The surface this antibody Fv covers is mostly helical and strongly charged, with an acidic stretch broken by small alanines and, beside it, a patch rich in lysine and arginine. It belongs to a transcriptional regulator from Salinivibrio, or possibly one domain of it. Every structure and outcome here is a computed prediction, untested by experiment.

The target sequence is: MNNSLNADEMRAELAADAFVAYVRLLSLHSSDKAQAIKEIAGCTGKSEVTVRGWQKRGVQGRDNAVVMCQFAQLRGFYFGIHMLMPTEKVVARYIDIERARLGYAA

The starting Fv is: VH: EVQLVESGGGLVQPGGSLRLSCAASGFTLSKREIHWVRQAPGKGLEWVASINGREDKTSYADSVKGRFTISADTSKNTAYLQMNSLRAEDTAVYYCARTGVASGFFINGMDYWGQGTLVTVSS VL: DIQMTQSPSSLSASVGDRVTITCRASQSIGDDLAWYQQKPGKAPKLLIYSASSLQSGVPSRFSGSRSGTDFTLTISSLQPEDFATYYCQQEYDDSPTVTFGQGTKVEIK

Residues are numbered sequentially along each chain. H: and L: mark the binder's heavy and light chains, and target residues have no prefix. At the start, the heavy chain meets Glu9, Glu13 and Asp17 with basic side chains and lays CDR-H3 over Ala12, while acidic light-chain residues face Arg52, Lys56 and Arg57. Each variant is compared with the template, the best design so far.

What happens when L:D93E lengthens an acid in CDR-L3? Predicted binding is essentially unchanged, and the template stays. The aspartate rests against Arg52, whereas the glutamate forms a salt bridge with Arg57. Either acid seems to suit these basic surroundings.

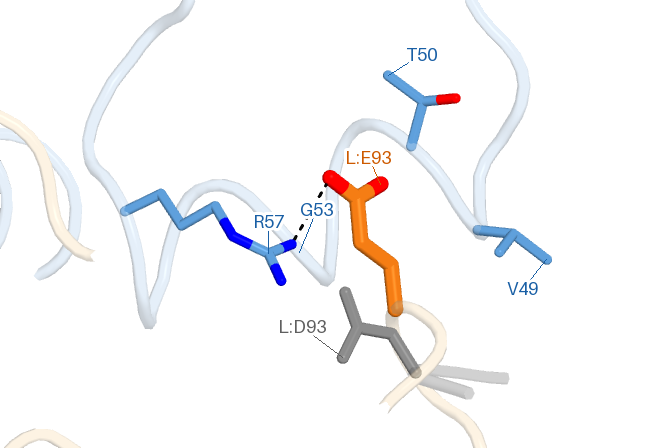
L:D93E near Val49, Thr50, Gly53 and Arg57, with the old binder laid onto the new pose, the old side chain gray, the new one orange and target residues blue. Dashes in these pictures mark polar contacts in a single prediction; the discussion ignores those that don't recur across predictions.

How does H:E55I, which trades charge for hydrocarbon in CDR-H2, fare? It is predicted to improve binding and becomes the template. The glutamate only grazes Val20, Gln55 and Lys56, but isoleucine packs against Gln55, and CDR-H3 gains contacts with Arg11. H:Lys31 loses its salt bridge with Glu13, a cost that the closer fit presumably outweighs.

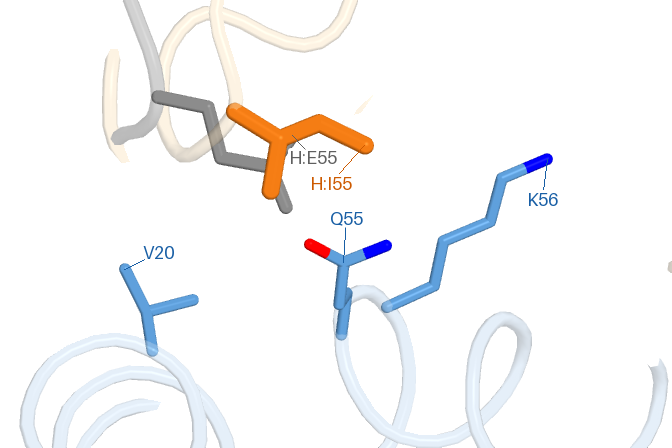
H:E55I with Val20, Gln55 and Lys56.

What about a large aromatic in CDR-L3, L:D93W? This variant is a poorer predicted binder. In the current template, L:Asp93 touches Gly53 and pairs with Arg57. Tryptophan lies against Arg52 and Gly53 but cannot form that salt bridge. Since glutamate is tolerated, charge probably matters more here than bulk.

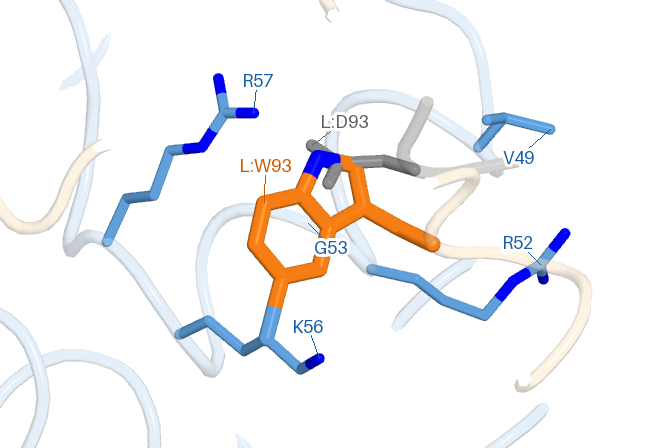
L:D93W with Val49, Arg52, Gly53, Lys56 and Arg57.

What does H:G104L do in CDR-H3? It is predicted to impair binding severely, and no reliable complex emerges. The glycine's backbone hydrogen-bonds to Asp8, Arg11 and the backbone of Ala12. So close an approach to the helix probably leaves no room for a side chain.

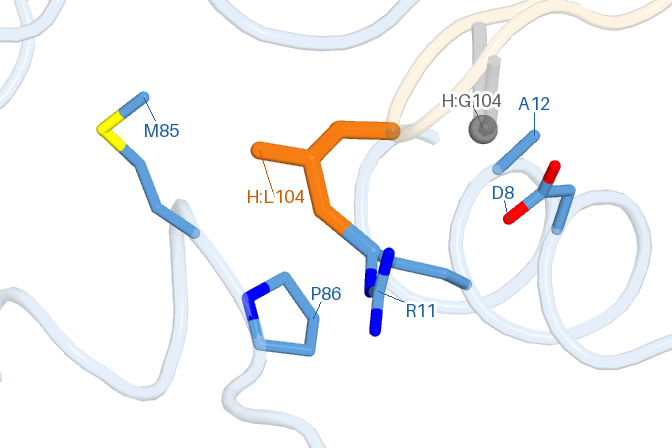
H:G104L with Asp8, Arg11, Ala12, Met85 and Pro86.

Suppose H:R54H puts a ring in place of a CDR-H2 arginine? The mutation is predicted to be harmful. Arginine stretches along Ala16, Asp17 and Val20 and forms a salt bridge with Asp17. Histidine, shorter and mostly neutral, packs on Glu13 instead and offers Asp17 only a hydrogen bond. Both reach and charge appear to count.

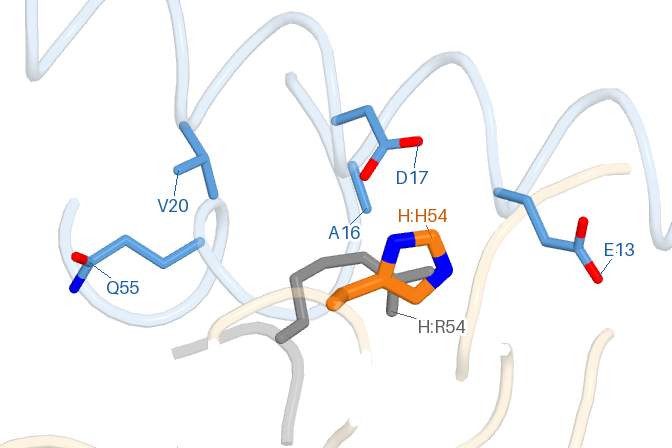
H:R54H with Glu13, Ala16, Asp17, Val20 and Gln55.

Does it matter which base sits in CDR-H1, as H:R32K asks? The swap is predicted to be harmless but no help, so arginine stays. Lysine preserves the salt bridge to Glu9 and adds another to Glu13, which suggests that either positive side chain serves.

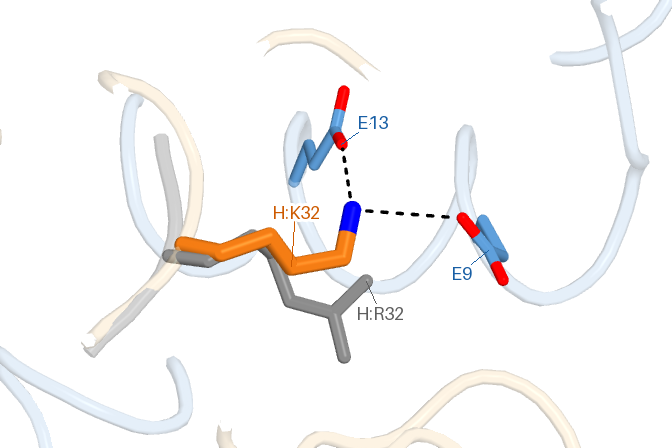
H:R32K with Glu9 and Glu13.

What follows from making H:R98G and H:G104D together? The result is a far poorer predicted binder, whose placement is uncertain. One mutation removes the arginine that pairs with Glu9, and the other puts an acid at the tight approach near Asp8. Either could be responsible, although the leucine variant already points to the glycine as sensitive.

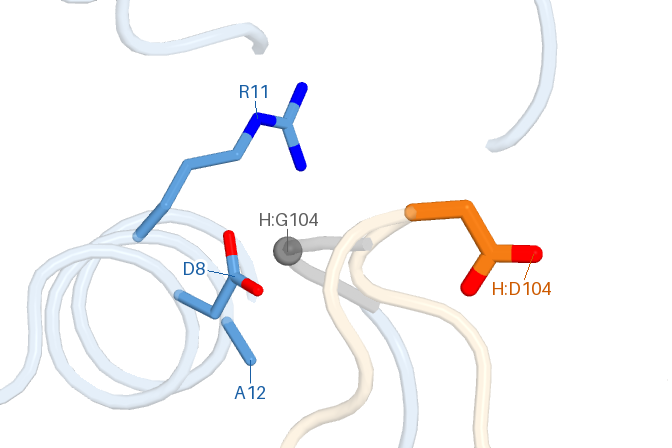
H:G104D laid onto the earlier design's pose, with Asp8, Arg11 and Ala12.

And if L:G30R gives a CDR-L1 glycine a long side chain? This is a better predicted binder, and the new template. The glycine has no lasting contact, while arginine hydrogen-bonds to Ser47 and Thr50 and packs against Val49. It seems to extend the interface to hydroxyl groups that were out of reach. H:Asn108 also gains a hydrogen bond to Lys56.

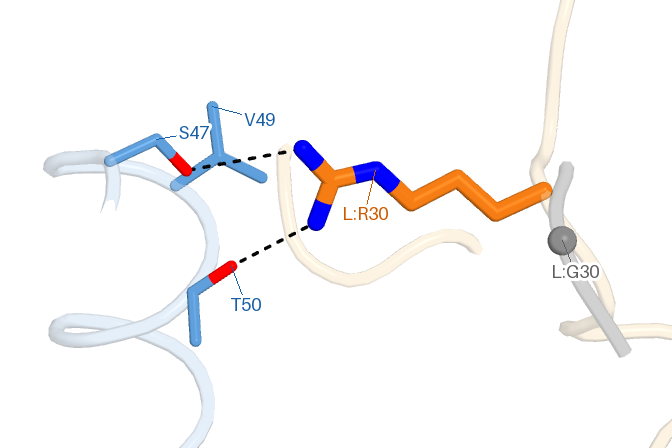
L:G30R with Ser47, Val49 and Thr50.

How does arginine do in CDR-H3, with H:F106R? It is predicted to be very harmful, leaving no trustworthy pose. The phenylalanine nestles among Ala12, Glu13, Ala16 and Lys56, between the acidic and basic regions. Arginine would probably bury a charge against the alanines and close to the lysine.

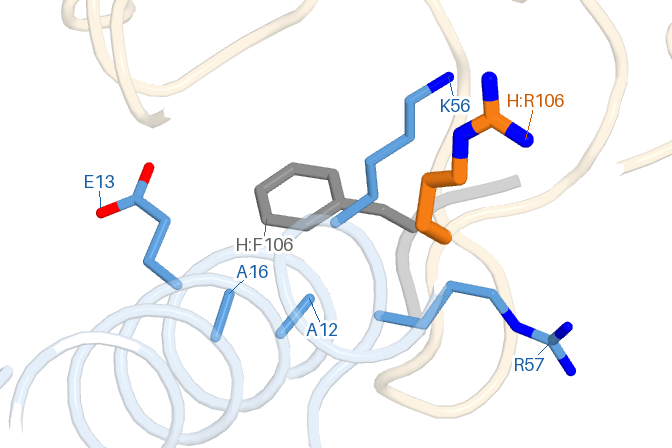
H:F106R with Ala12, Glu13, Ala16, Lys56 and Arg57.

What about leucine at the same place, H:F106L? It makes little difference to predicted binding, and phenylalanine is retained. Leucine keeps Ala12 and Lys56 and touches Arg57 in place of Glu13 and Ala16, while H:Glu33 and H:Asn108 lose their polar links to Lys56. The site apparently needs a hydrophobic group, though not necessarily a ring.

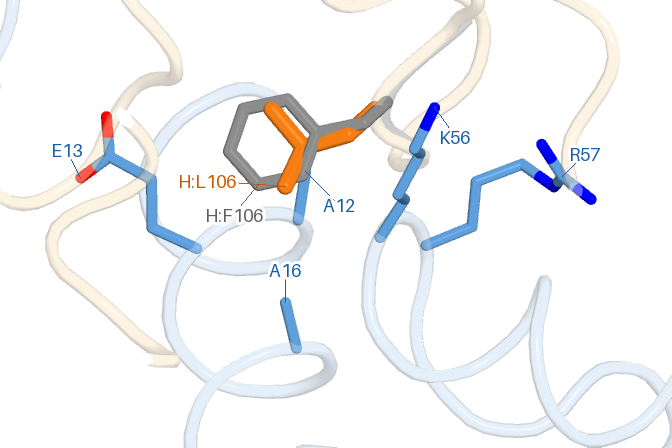
H:F106L with Ala12, Glu13, Ala16, Lys56 and Arg57.

What comes of pairing H:T58K in CDR-H2 with L:V98L in CDR-L3? Together they are predicted to be helpful, and both enter the template. Neither position touches the target consistently, before or after, and H:Arg32 even loses a salt bridge to Glu13. The contacts do not explain the gain, and neither mutation can be credited alone.

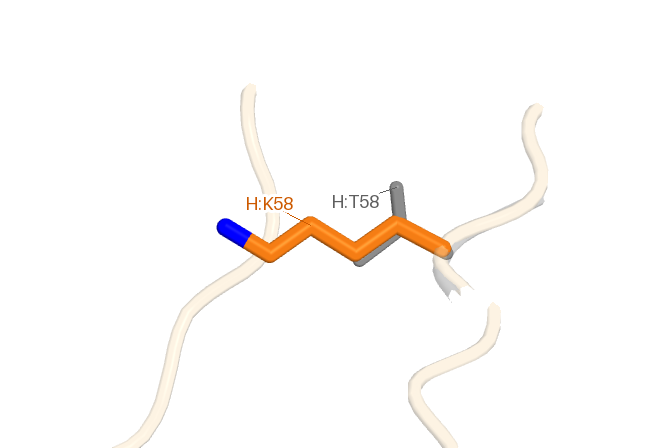
H:T58K, with no target residue close enough to be drawn.

Now what does H:N108Y do to CDR-H3? It is predicted to impair binding greatly, and the Fv can no longer be placed with confidence. The compact asparagine hydrogen-bonds to Lys56 and Arg57. A tyrosine ring is probably too large for that spot.

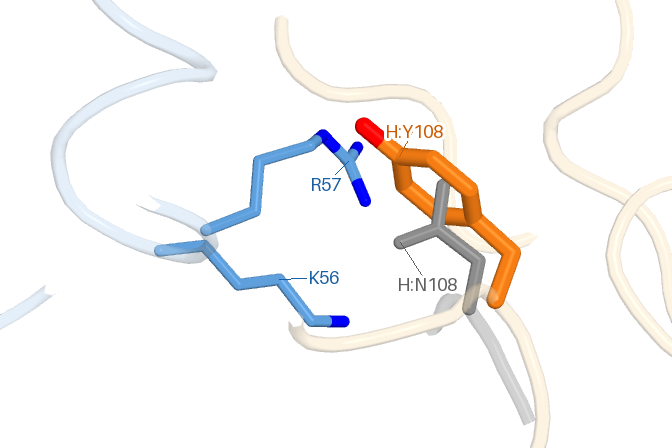
H:N108Y laid onto the earlier design's pose, with Lys56 and Arg57.

Does the picture change when H:N108Y is combined with L:D93W? This too is a much poorer predicted binder with no dependable pose. It replaces both the asparagine that meets Lys56 and Arg57 and the aspartate that pairs with Arg57. The tyrosine alone is enough for such a result, and tryptophan does not rescue it.

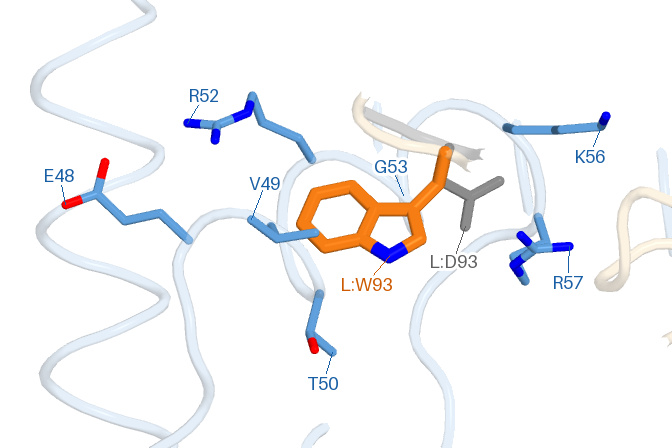
L:D93W laid onto the earlier design's pose, with nearby residues including Arg52, Gly53, Lys56 and Arg57.

What if two CDR-H3 side chains shrink, through H:F106I and H:N108S? The pair is predicted to impair binding. Isoleucine packs on Ala12, Lys56 and Arg57, as leucine does, and serine keeps only the hydrogen bond to Arg57. Nearby, H:Phe105 leaves Gln60 and the H:Ile107 backbone releases Lys56. The loop may sit less snugly, but the two effects cannot be separated.

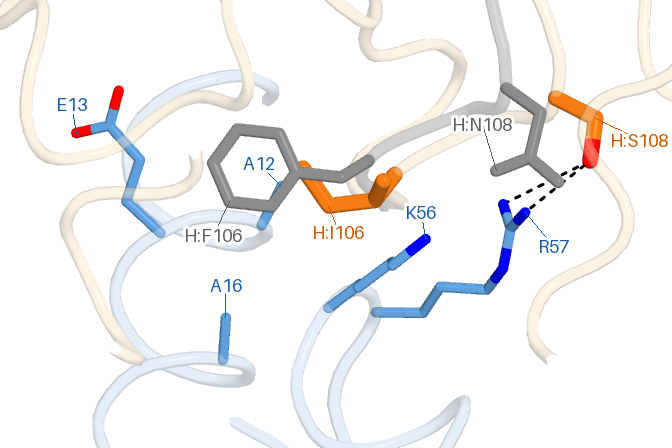
H:F106I and H:N108S with Ala12, Glu13, Ala16, Lys56 and Arg57.

Back in CDR-H2, what is the effect of H:R54S? It is predicted to be very harmful. The arginine's packing along Ala16, Asp17 and Val20 disappears with its salt bridge, and serine makes only a backbone hydrogen bond to Arg24. That fits the histidine result, where keeping some hold on Asp17 goes with a smaller loss.

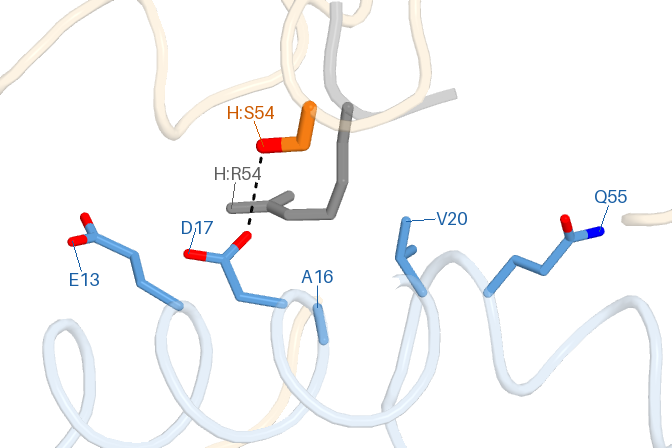
H:R54S with Glu13, Ala16, Asp17, Val20 and Gln55.

How about L:D31N, which neutralizes an acid in CDR-L1? It gives a poorer predicted binder. Neither residue makes a steady target contact. H:Asn108 loses its hydrogen bond to Lys56, but that also happens harmlessly with H:F106L, so it is a weak explanation. Longer-range attraction to the basic patch may be involved.

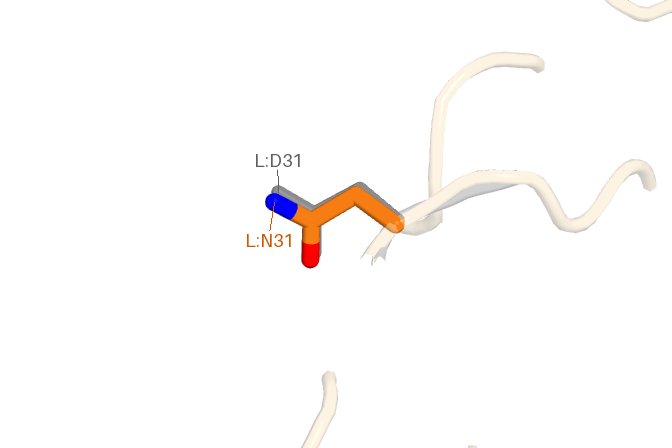
L:D31N, with no target residue close enough to be drawn.

And what does H:G53K do in CDR-H2? It is predicted to improve binding, and is carried forward. Neither glycine nor lysine engages the target steadily, so contacts offer no reason. An effect on the loop's shape or charge is possible but unproven.

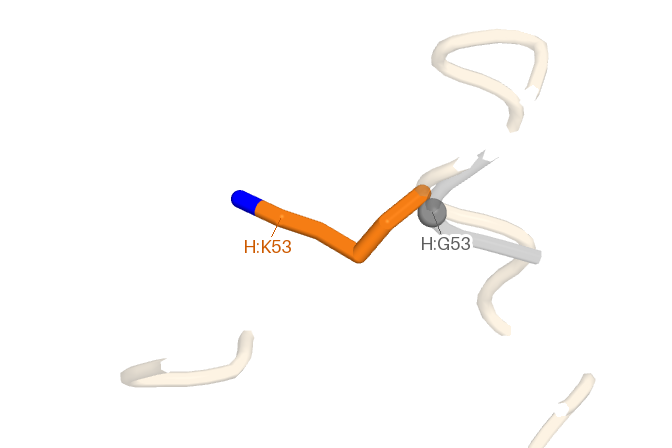
H:G53K, with no target residue close enough to be drawn.

That variant is the best overall. It carries H:G53K, H:E55I, H:T58K, L:G30R and L:V98L, and is a far better predicted binder than the start, with a confidently modelled interface.

Its sequence is: VH: EVQLVESGGGLVQPGGSLRLSCAASGFTLSKREIHWVRQAPGKGLEWVASINKRIDKKSYADSVKGRFTISADTSKNTAYLQMNSLRAEDTAVYYCARTGVASGFFINGMDYWGQGTLVTVSS VL: DIQMTQSPSSLSASVGDRVTITCRASQSIRDDLAWYQQKPGKAPKLLIYSASSLQSGVPSRFSGSRSGTDFTLTISSLQPEDFATYYCQQEYDDSPTLTFGQGTKVEIK

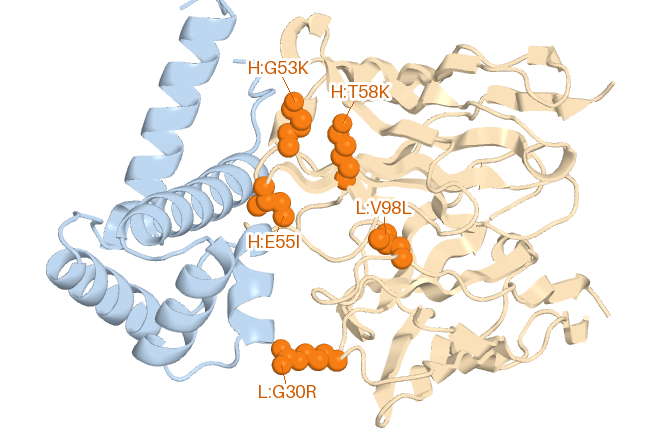
The whole final complex, with the target pale blue, the binder pale orange and side chains that differ from the start as orange spheres.

So what does this target want from a binder? At the center, the predictions favor glycine at H:104 against the Ala12 helix, phenylalanine or leucine at H:106, and a compact asparagine at H:108 beside Lys56. On the acidic side they favor a long arginine at H:54 for Asp17 and either base at H:32 for Glu9, which H:Arg98 also holds. The basic patch is met by an acid at L:93, alongside H:Glu33, L:Glu91 and L:Asp94, which are never varied here. At the edges, the predictions favor isoleucine at H:55 against Val20 and Gln55, and arginine at L:30 for Ser47 and Thr50. H:Lys53, L:Asp31 and the pair H:Lys58 and L:Leu98 are favored without steady contacts. They argue against a bulky side chain at H:104 or H:108, a positive charge at H:106, a shorter residue at H:54, and giving up the acid at L:31 or L:93.